# Side-chain swaps in a nanobody against papillomavirus E6

The target was protein E6 from Odocoileus virginianus papillomavirus 1.

Target sequence: MSADYYEHLYCVFCYCVLGKVEARRCYDKKIRTVVRGGLRCAVCTACLEKGLYLERVLNAPQPVYQGSIEEPDPFIQKACIRCMYCGGILTRDEKDRHRYFEELYVIFRNQVLGRCYTCTRHGMCSAPYRANATG

Starting nanobody, numbered sequentially rather than by an antibody scheme: EVQLVESGGGLVQPGGSLTLSCAASGFTISNDIMAWYRQAPGKKRELVAAIGSDGRTVYMDSVKGRFTISRDNAKNSVYLQMNSLRAEDTAVYYCARDVSFFDGEVSWGQGTLVTVSS

Computed backbone of the complex, before any changes:
Amino acid sequence: MSADYYEHLYCVFCYCVLGKVEARRCYDKKIRTVVRGGLRCAVCTACLEKGLYLERVLNAPQPVYQGSIEEPDPFIQKACIRCMYCGGILTRDEKDRHRYFEELYVIFRNQVLGRCYTCTRHGMCSAPYRANATG
Amino acid sequence: EVQLVESGGGLVQPGGSLTLSCAASGFTISNDIMAWYRQAPGKKRELVAAIGSDGRTVYMDSVKGRFTISRDNAKNSVYLQMNSLRAEDTAVYYCARDVSFFDGEVSWGQGTLVTVSS
Repeated sequence: MSADYYEHLYCVFCYCVLGKVEARRCYDKKIRTVVRGGLRCAVCTACLEKGLYLERVLNAPQPVYQGSIEEPDPFIQKACIRCMYCGGILTRDEKDRHRYFEELYVIFRNQVLGRCYTCTRHGMCSAPYRANATG
Repeated sequence: EVQLVESGGGLVQPGGSLTLSCAASGFTISNDIMAWYRQAPGKKRELVAAIGSDGRTVYMDSVKGRFTISRDNAKNSVYLQMNSLRAEDTAVYYCARDVSFFDGEVSWGQGTLVTVSS
């Protein structure tokens, strides 16, 4: 599908109509569409980020074991994992960053989330857990 | 069948109070994030307050200190106590069950109208 597919859909949360910029963002993040109340819907960027914020503040994040550096968990390697701050889908390189720096993934209500490169560079988008060094 | 039924809306003067109720059926709310949204004419639907399964809450800035969200899992219900109401609070208020943000899986009630007017 193309980005035009998302144009003129409604956000399922705020019911704003998606324009060209939001349609491109939905396409890049592979946002699923649904039908609600007879309307074709997706999730706009603002509502996606608000929802991820609610997950982080309304639920205590739980760490997810990703395997060792030498023997990574094959589920994590194959899964579609999104960024806990922006909802973008993590690339293989972004998953490699998690493994190389021993940054744990987190789980919120059965969804495994990590951090993308862009959000890793933002000082306000910290990791909830550091490497498995205990002291 | 999943249903959310809001009640308690009405006409109130500025400074007044209302309690909104949301009765859920077809599912048990105990493990869900439940929320109140509102939509005024010509405006986007916006989050007002949310409550997690362990009772943690979040509020939009303009309602902090005036509104209180609560849940009663035994009655399968969610409430919004609205105090010190202002004209800007006039909207249709919707109860929401948030299942999955990424998949757009949210359940909505039909809404209850709150009008704050002299």

All structures and shifts in binding described here were computed, not measured.

## Round 1: N31E/I33Y/G104R

N31E/I33Y/G104R left predicted affinity about level, so the starting sequence remained the working design. In CDR1, E31 only grazed target R109, as asparagine had, while Y33 added target L54 and E55 to isoleucine's contacts with L58 and R109. In CDR3, R104 packed against target R32 and V34, but putting a positive charge beside R32 may have offset the added contact.

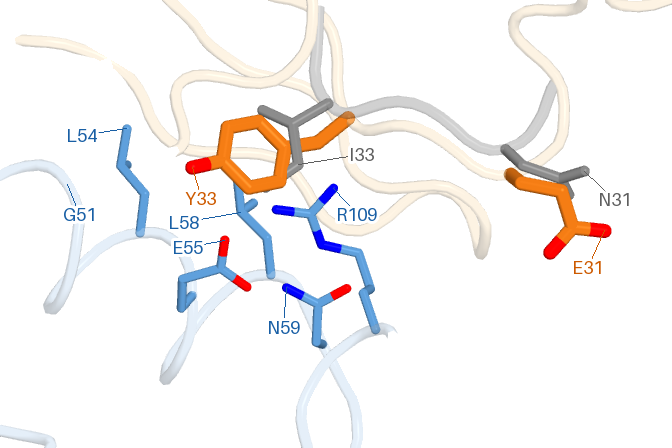
I33Y and N31E near target L54, E55, L58 and R109, with old side chains gray, new ones orange and target residues blue. Throughout, dashed lines are the polar contacts of just the one model drawn; the discussion ignores those that don't recur across predictions.

## Round 2: I33E/G52W/V58E

I33E/G52W/V58E ranked far lower and was dropped. The original residues all lay near target L58, and binder V58 also touched target Y53 and V57. The variant could not be placed reliably, so crowding by tryptophan or poorly placed acids were only guesses at the cause.

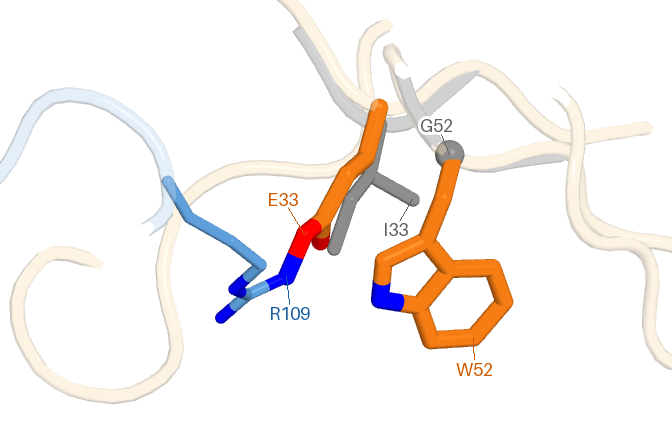
I33E and G52W with target R109, the old binder overlaid on the new pose.

## Round 3: I33T

I33T alone made little predicted difference and was not kept. The smaller threonine gave up isoleucine's packing against target L58 and R109, suggesting that it contributed little. Binder D98 lost its salt bridge to R109, and binder V99 took over its backbone hydrogen bond to that arginine.

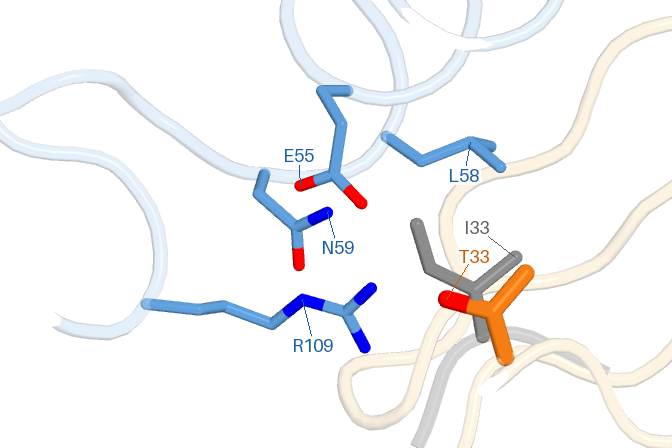
I33T beside target L58, N59 and R109.

## Round 4: T57L

With T57L in CDR2, the ranking held steady and the working design stayed put. Both side chains merely brushed target L58, so leucine apparently had little surface to bury. New backbone hydrogen bonds from CDR3 to target R36 brought no evident benefit.

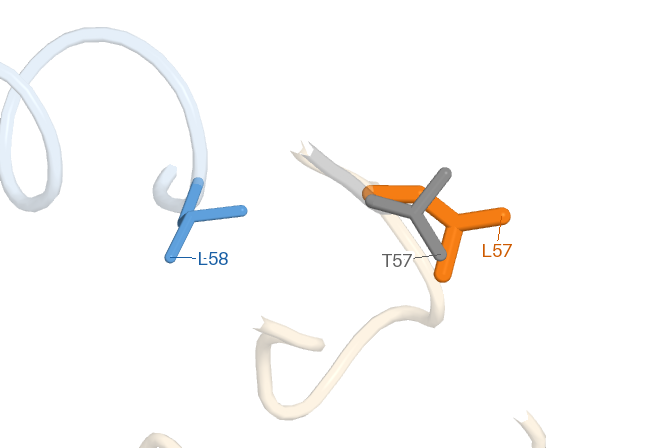
T57L next to target L58.

## Round 5: F102W

F102W was predicted to bind about equally well and was set aside. This CDR3 phenylalanine lay against target L48, L52, R82, Q111 and L113. Tryptophan lost L48 and L113 but hydrogen-bonded to Q111, plausibly an even trade.

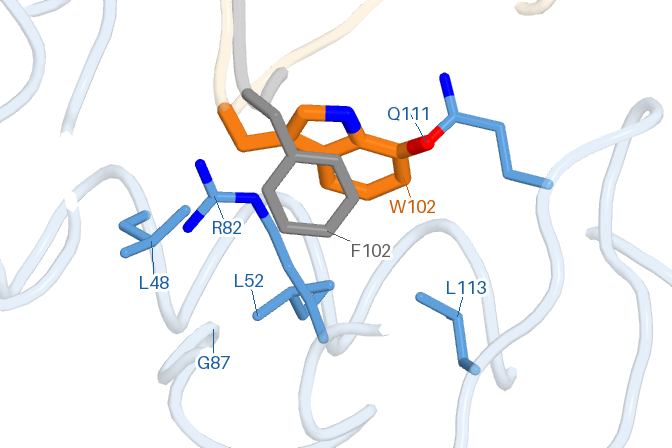
F102W among target L48, L52, R82, Q111 and L113.

## Round 6: V58D/D103E

Predicted affinity rose with V58D/D103E, which became the working design. In CDR2, valine had rested on target Y53, V57 and L58; aspartate packed against Y53, L54 and V57 and hydrogen-bonded to Y53. In CDR3, E103 preserved the salt bridge to target R32. A carboxylate is a good partner for a tyrosine hydroxyl, but this round could not separate the two swaps.

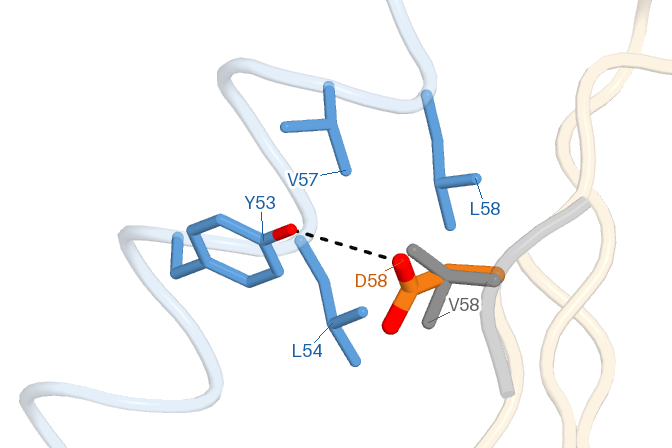
V58D beside target Y53, L54, V57 and L58.

## Round 7: S100N/F101H/V106Y

The CDR3 swaps S100N/F101H/V106Y were predicted to diminish binding and were discarded. N100 gained a hydrogen bond to target Q111, and Y106 retained valine's contacts with target V12 and F13. H101 bonded to the backbone of target G51 but lost contact with L48. The new bonds may not have repaid the cost of placing polar histidine in greasy surroundings.

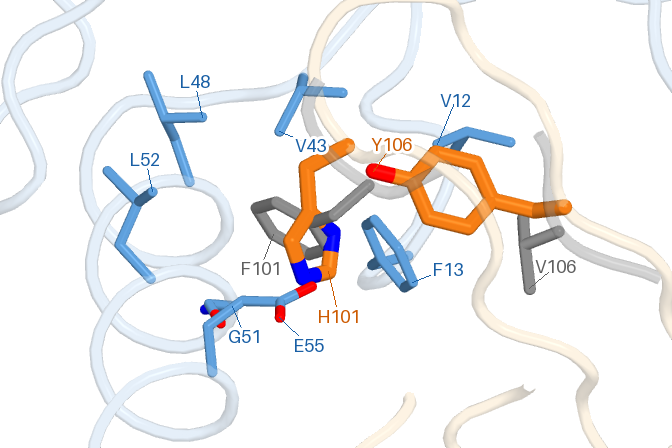
F101H and V106Y near target V12, F13, L48 and G51.

## Round 8: I51Q/E105Y

I51Q/E105Y was less likely to bind, by the model, and went no further. Binder position 51 stayed peripheral, while Y105 spread over target V12, F13, R32, V34 and V43, where glutamate had only skimmed R36. However, binder D58 lost its hydrogen bond to target Y53, so the gain in CDR3 may have come at CDR2's expense.

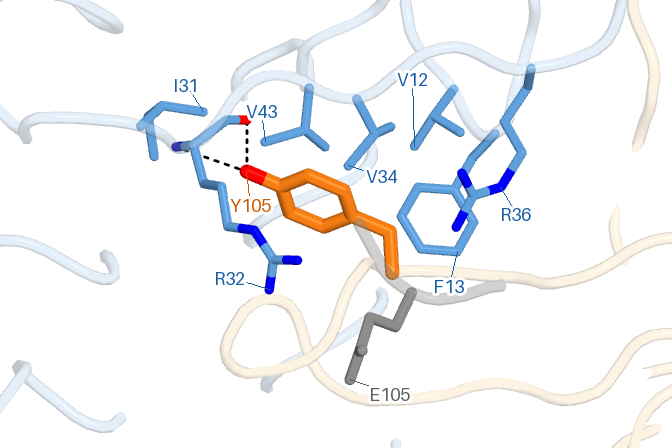
E105Y among target V12, F13, R32, V34 and V43.

## Round 9: R56K

R56K ranked about the same, and arginine stayed. In CDR2, it had touched target L58 and A60 and hydrogen-bonded to the backbone of N59. Lysine kept L58 and bonded to the backbone of target V57 instead, suggesting that either long, flexible donor could serve.

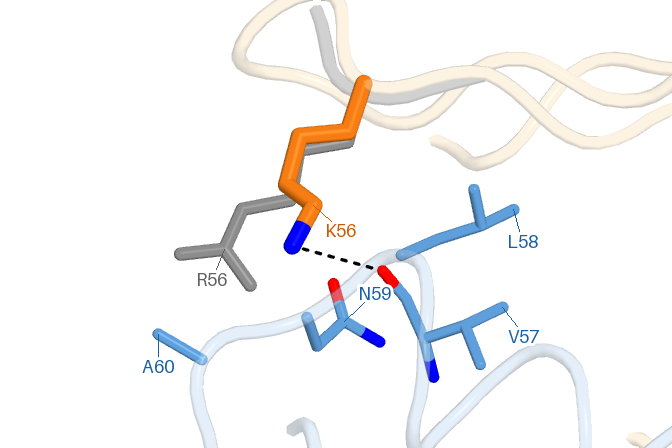
R56K alongside target V57, L58, N59 and A60.

## Round 10: F101V

F101V was predicted to boost binding and joined the working design. Valine touched target F13, L48 and G51, just as phenylalanine had, so the contacts did not explain the gain. A compact hydrophobe may simply have fitted more easily against this target helix.

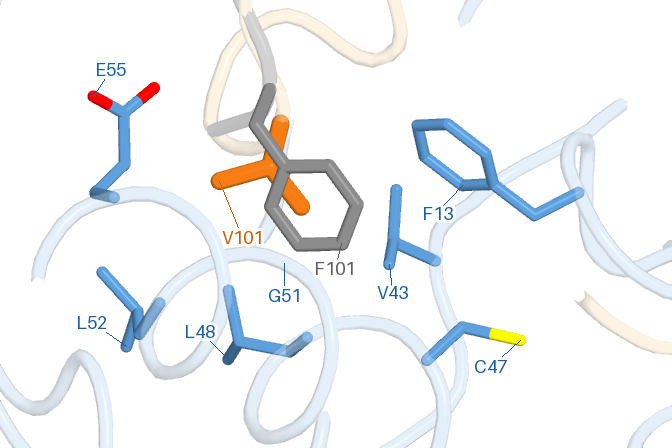
F101V facing target F13, L48 and G51.

## Round 11: G52S/V101F

Predicted affinity fell with G52S/V101F, and neither swap was kept. Serine packed against target L58, which glycine had scarcely reached, and the restored phenylalanine added target L52 and E55. Binder V99 lost its backbone hydrogen bond to target R109, hinting that the ring shifted its own loop.

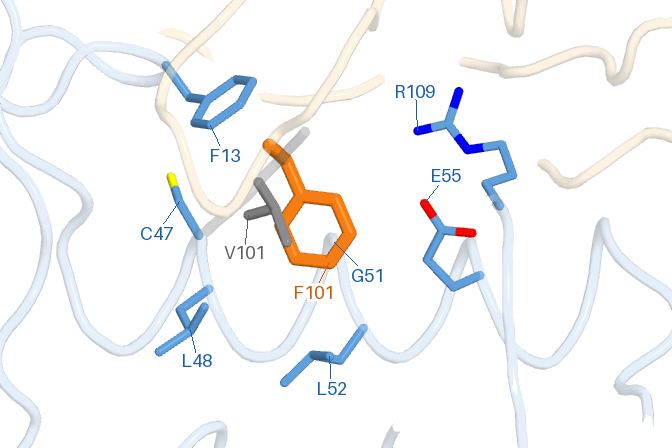
V101F near target F13, L48, G51, L52 and E55.

## Round 12: R56Y/V101I/G104W

R56Y/V101I/G104W ranked far lower and was rejected. Y56 lacked arginine's hydrogen bond to target N59, and I101 lost target L48. W104 pressed against target I31, R32, V43 and L48, while binder F102 lost L48 and binder E103 stopped packing against R32. Tryptophan may have displaced its neighbors, though no swap was isolated.

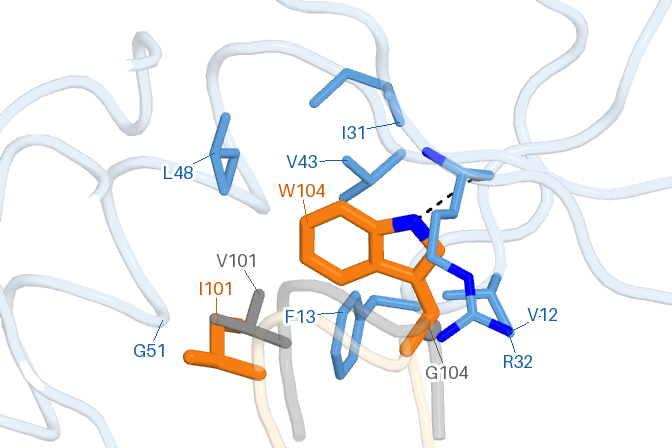
G104W and V101I among target F13, I31, R32, V43 and L48.

## Round 13: I33T/V101F

By the model, I33T/V101F was less likely to bind, so the working design stood. T33 again loosened contact with target L58 and R109. F101 again reached target L52 and E55, and binder D98 now sat near the like-charged E55. Since I33T had been neutral earlier, phenylalanine was the likelier cause.

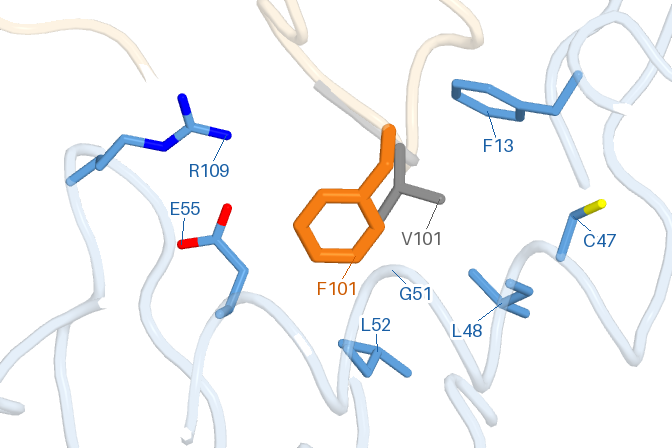
V101F beside target F13, L48, L52 and E55.

## Round 14: I33T/V99L/G104P

I33T/V99L/G104P ranked slightly higher, and all three swaps were carried forward. T33 and L99 made only glancing contacts, and L99 lacked valine's backbone hydrogen bond to target R109. Where glycine had hardly engaged, P104 packed against target V12 and V34 and made a backbone hydrogen bond to R36. Proline may also have stiffened CDR3, but the small gain belonged to the whole set.

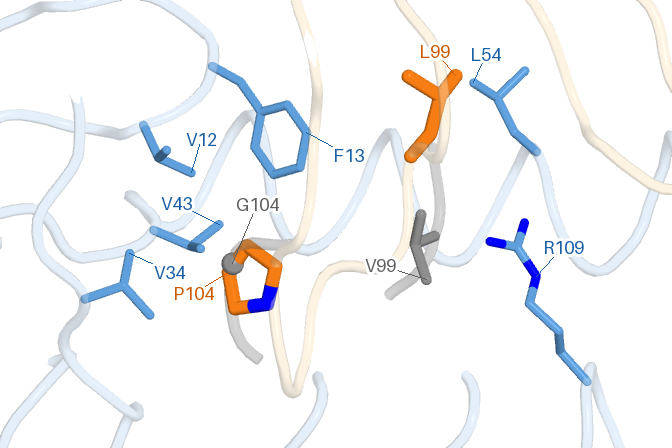
G104P and V99L near target V12, F13, V34 and R109.

## Round 15: G52D/D58L

Predicted affinity fell sharply with G52D/D58L, which was dropped. The swaps put a charge where glycine had sat near target L58 and removed the carboxylate that bonded to target Y53. Either could have hurt, but no trustworthy complex emerged to show how.

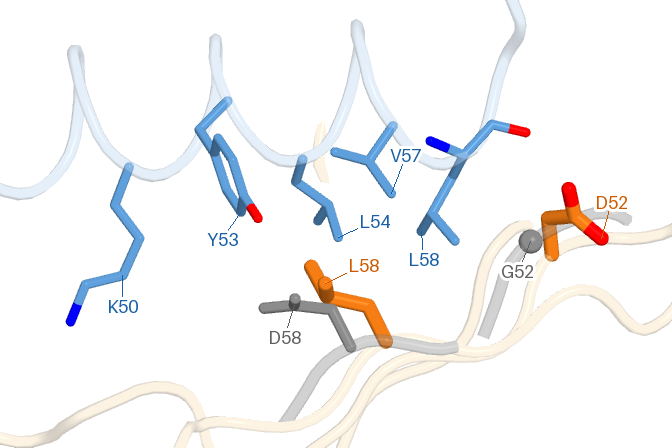
D58L and G52D with target Y53, L54, V57 and L58.

## Round 16: E105L

E105L left the ranking essentially unchanged and was not adopted. Glutamate and leucine both just skimmed target R36, consistent with a peripheral position. A new salt bridge between binder D58 and target K50 brought no clear advantage.

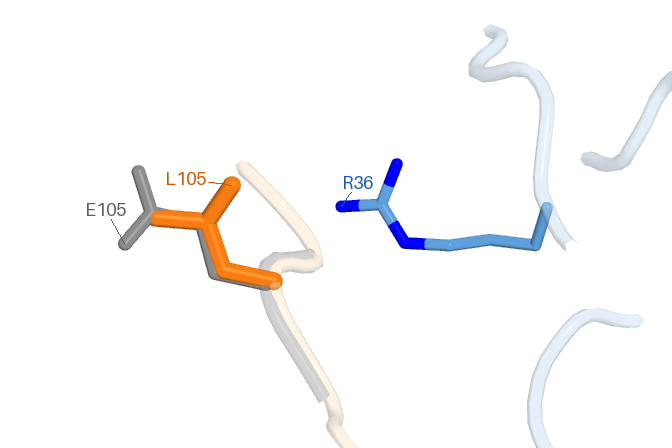
E105L beside target R36.

## Round 17: V101F

On its own, V101F was predicted to diminish binding, so valine stayed. The ring kept target L48 and L52 but exchanged F13 and G51 for I31 and R82. Binder framework residue R45 also lost its backbone hydrogen bond and packing with target C14. Together with round 10, this suggested that phenylalanine was too bulky here.

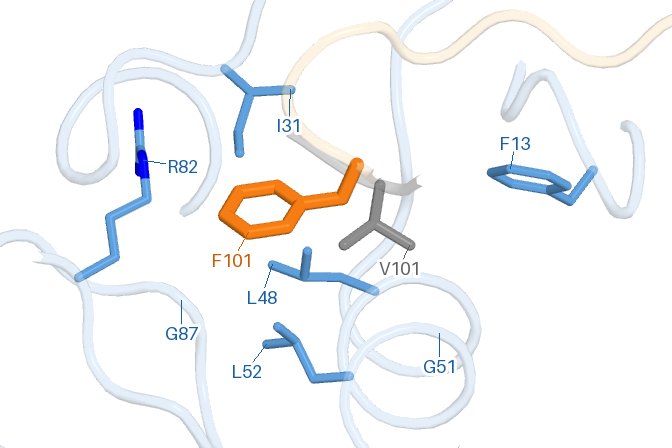
V101F among target F13, I31, L48, L52 and R82.

## Round 18: D58L

D58L alone ranked lower and was discarded. Leucine still packed against target Y53, L54 and V57 but could not hydrogen-bond to Y53, supporting a role for that bond in round 6. The drop was milder than in round 15, implying that G52D had added harm there.

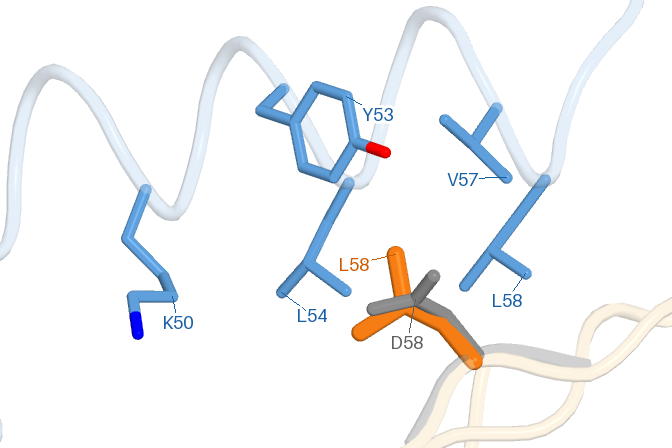
D58L against target Y53, L54 and V57.

## Round 19: T33N

T33N lowered predicted affinity, and threonine was retained. Asparagine packed against target L58 and R109, which threonine had only brushed, while binder Y37 lost target F13. An amide against leucine may have been costly to desolvate, but the contacts gave no clear explanation.

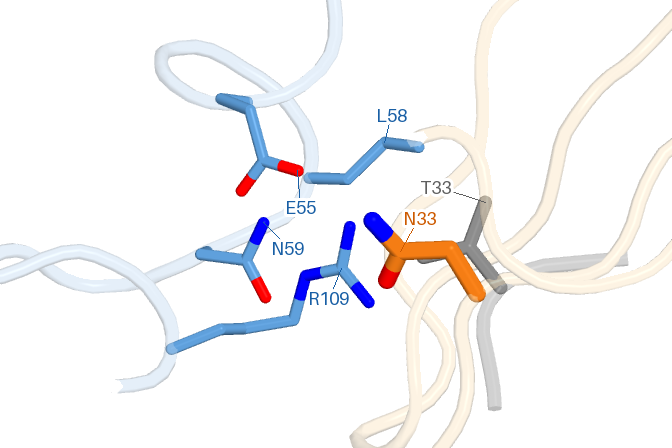
T33N near target L58, N59 and R109.

## The final design: I33T/V58D/V99L/F101V/D103E/G104P

The working design from round 14 was the best overall. It ranked far higher than the start, with a confidently predicted interface.

Final sequence: EVQLVESGGGLVQPGGSLTLSCAASGFTISNDTMAWYRQAPGKKRELVAAIGSDGRTDYMDSVKGRFTISRDNAKNSVYLQMNSLRAEDTAVYYCARDLSVFEPEVSWGQGTLVTVSS

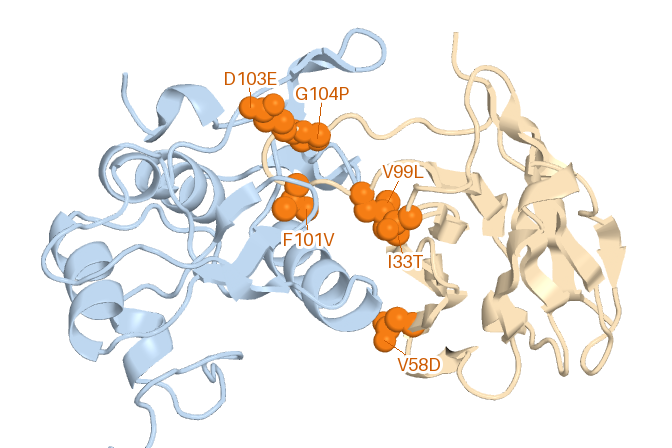
The whole final complex, with the target pale blue, the binder pale orange and side chains that differ from the start as orange spheres.

## What this target wants from a binder

The predictions favored a hydrophobic CDR3 with carefully sized side chains. That meant compact valine at 101 against target F13, L48, G51 and L52, and an aromatic at 102 against target L52 and R82. An acid at 103 sat beside target R32, and proline at 104, part of a slightly favorable set, covered target V12 and V34.

In CDR2, they favored aspartate at 58 to hydrogen-bond with target Y53, and accepted arginine or lysine at 56. The framework supplied further contacts that no swap tested: binder Y37, K44, R45 and W108 met target F13 through C16, while binder L47 and A50 lay against target L54.

The clearest things to avoid, by the model, were phenylalanine at 101, leucine at 58 and asparagine at 33. Binder G52 looked best left alone, although its replacements were only tried in combinations, as were glutamate at 58 and tryptophan at 104. Extra contact from a larger side chain was a poor guide to predicted affinity, and often came with losses elsewhere in the interface.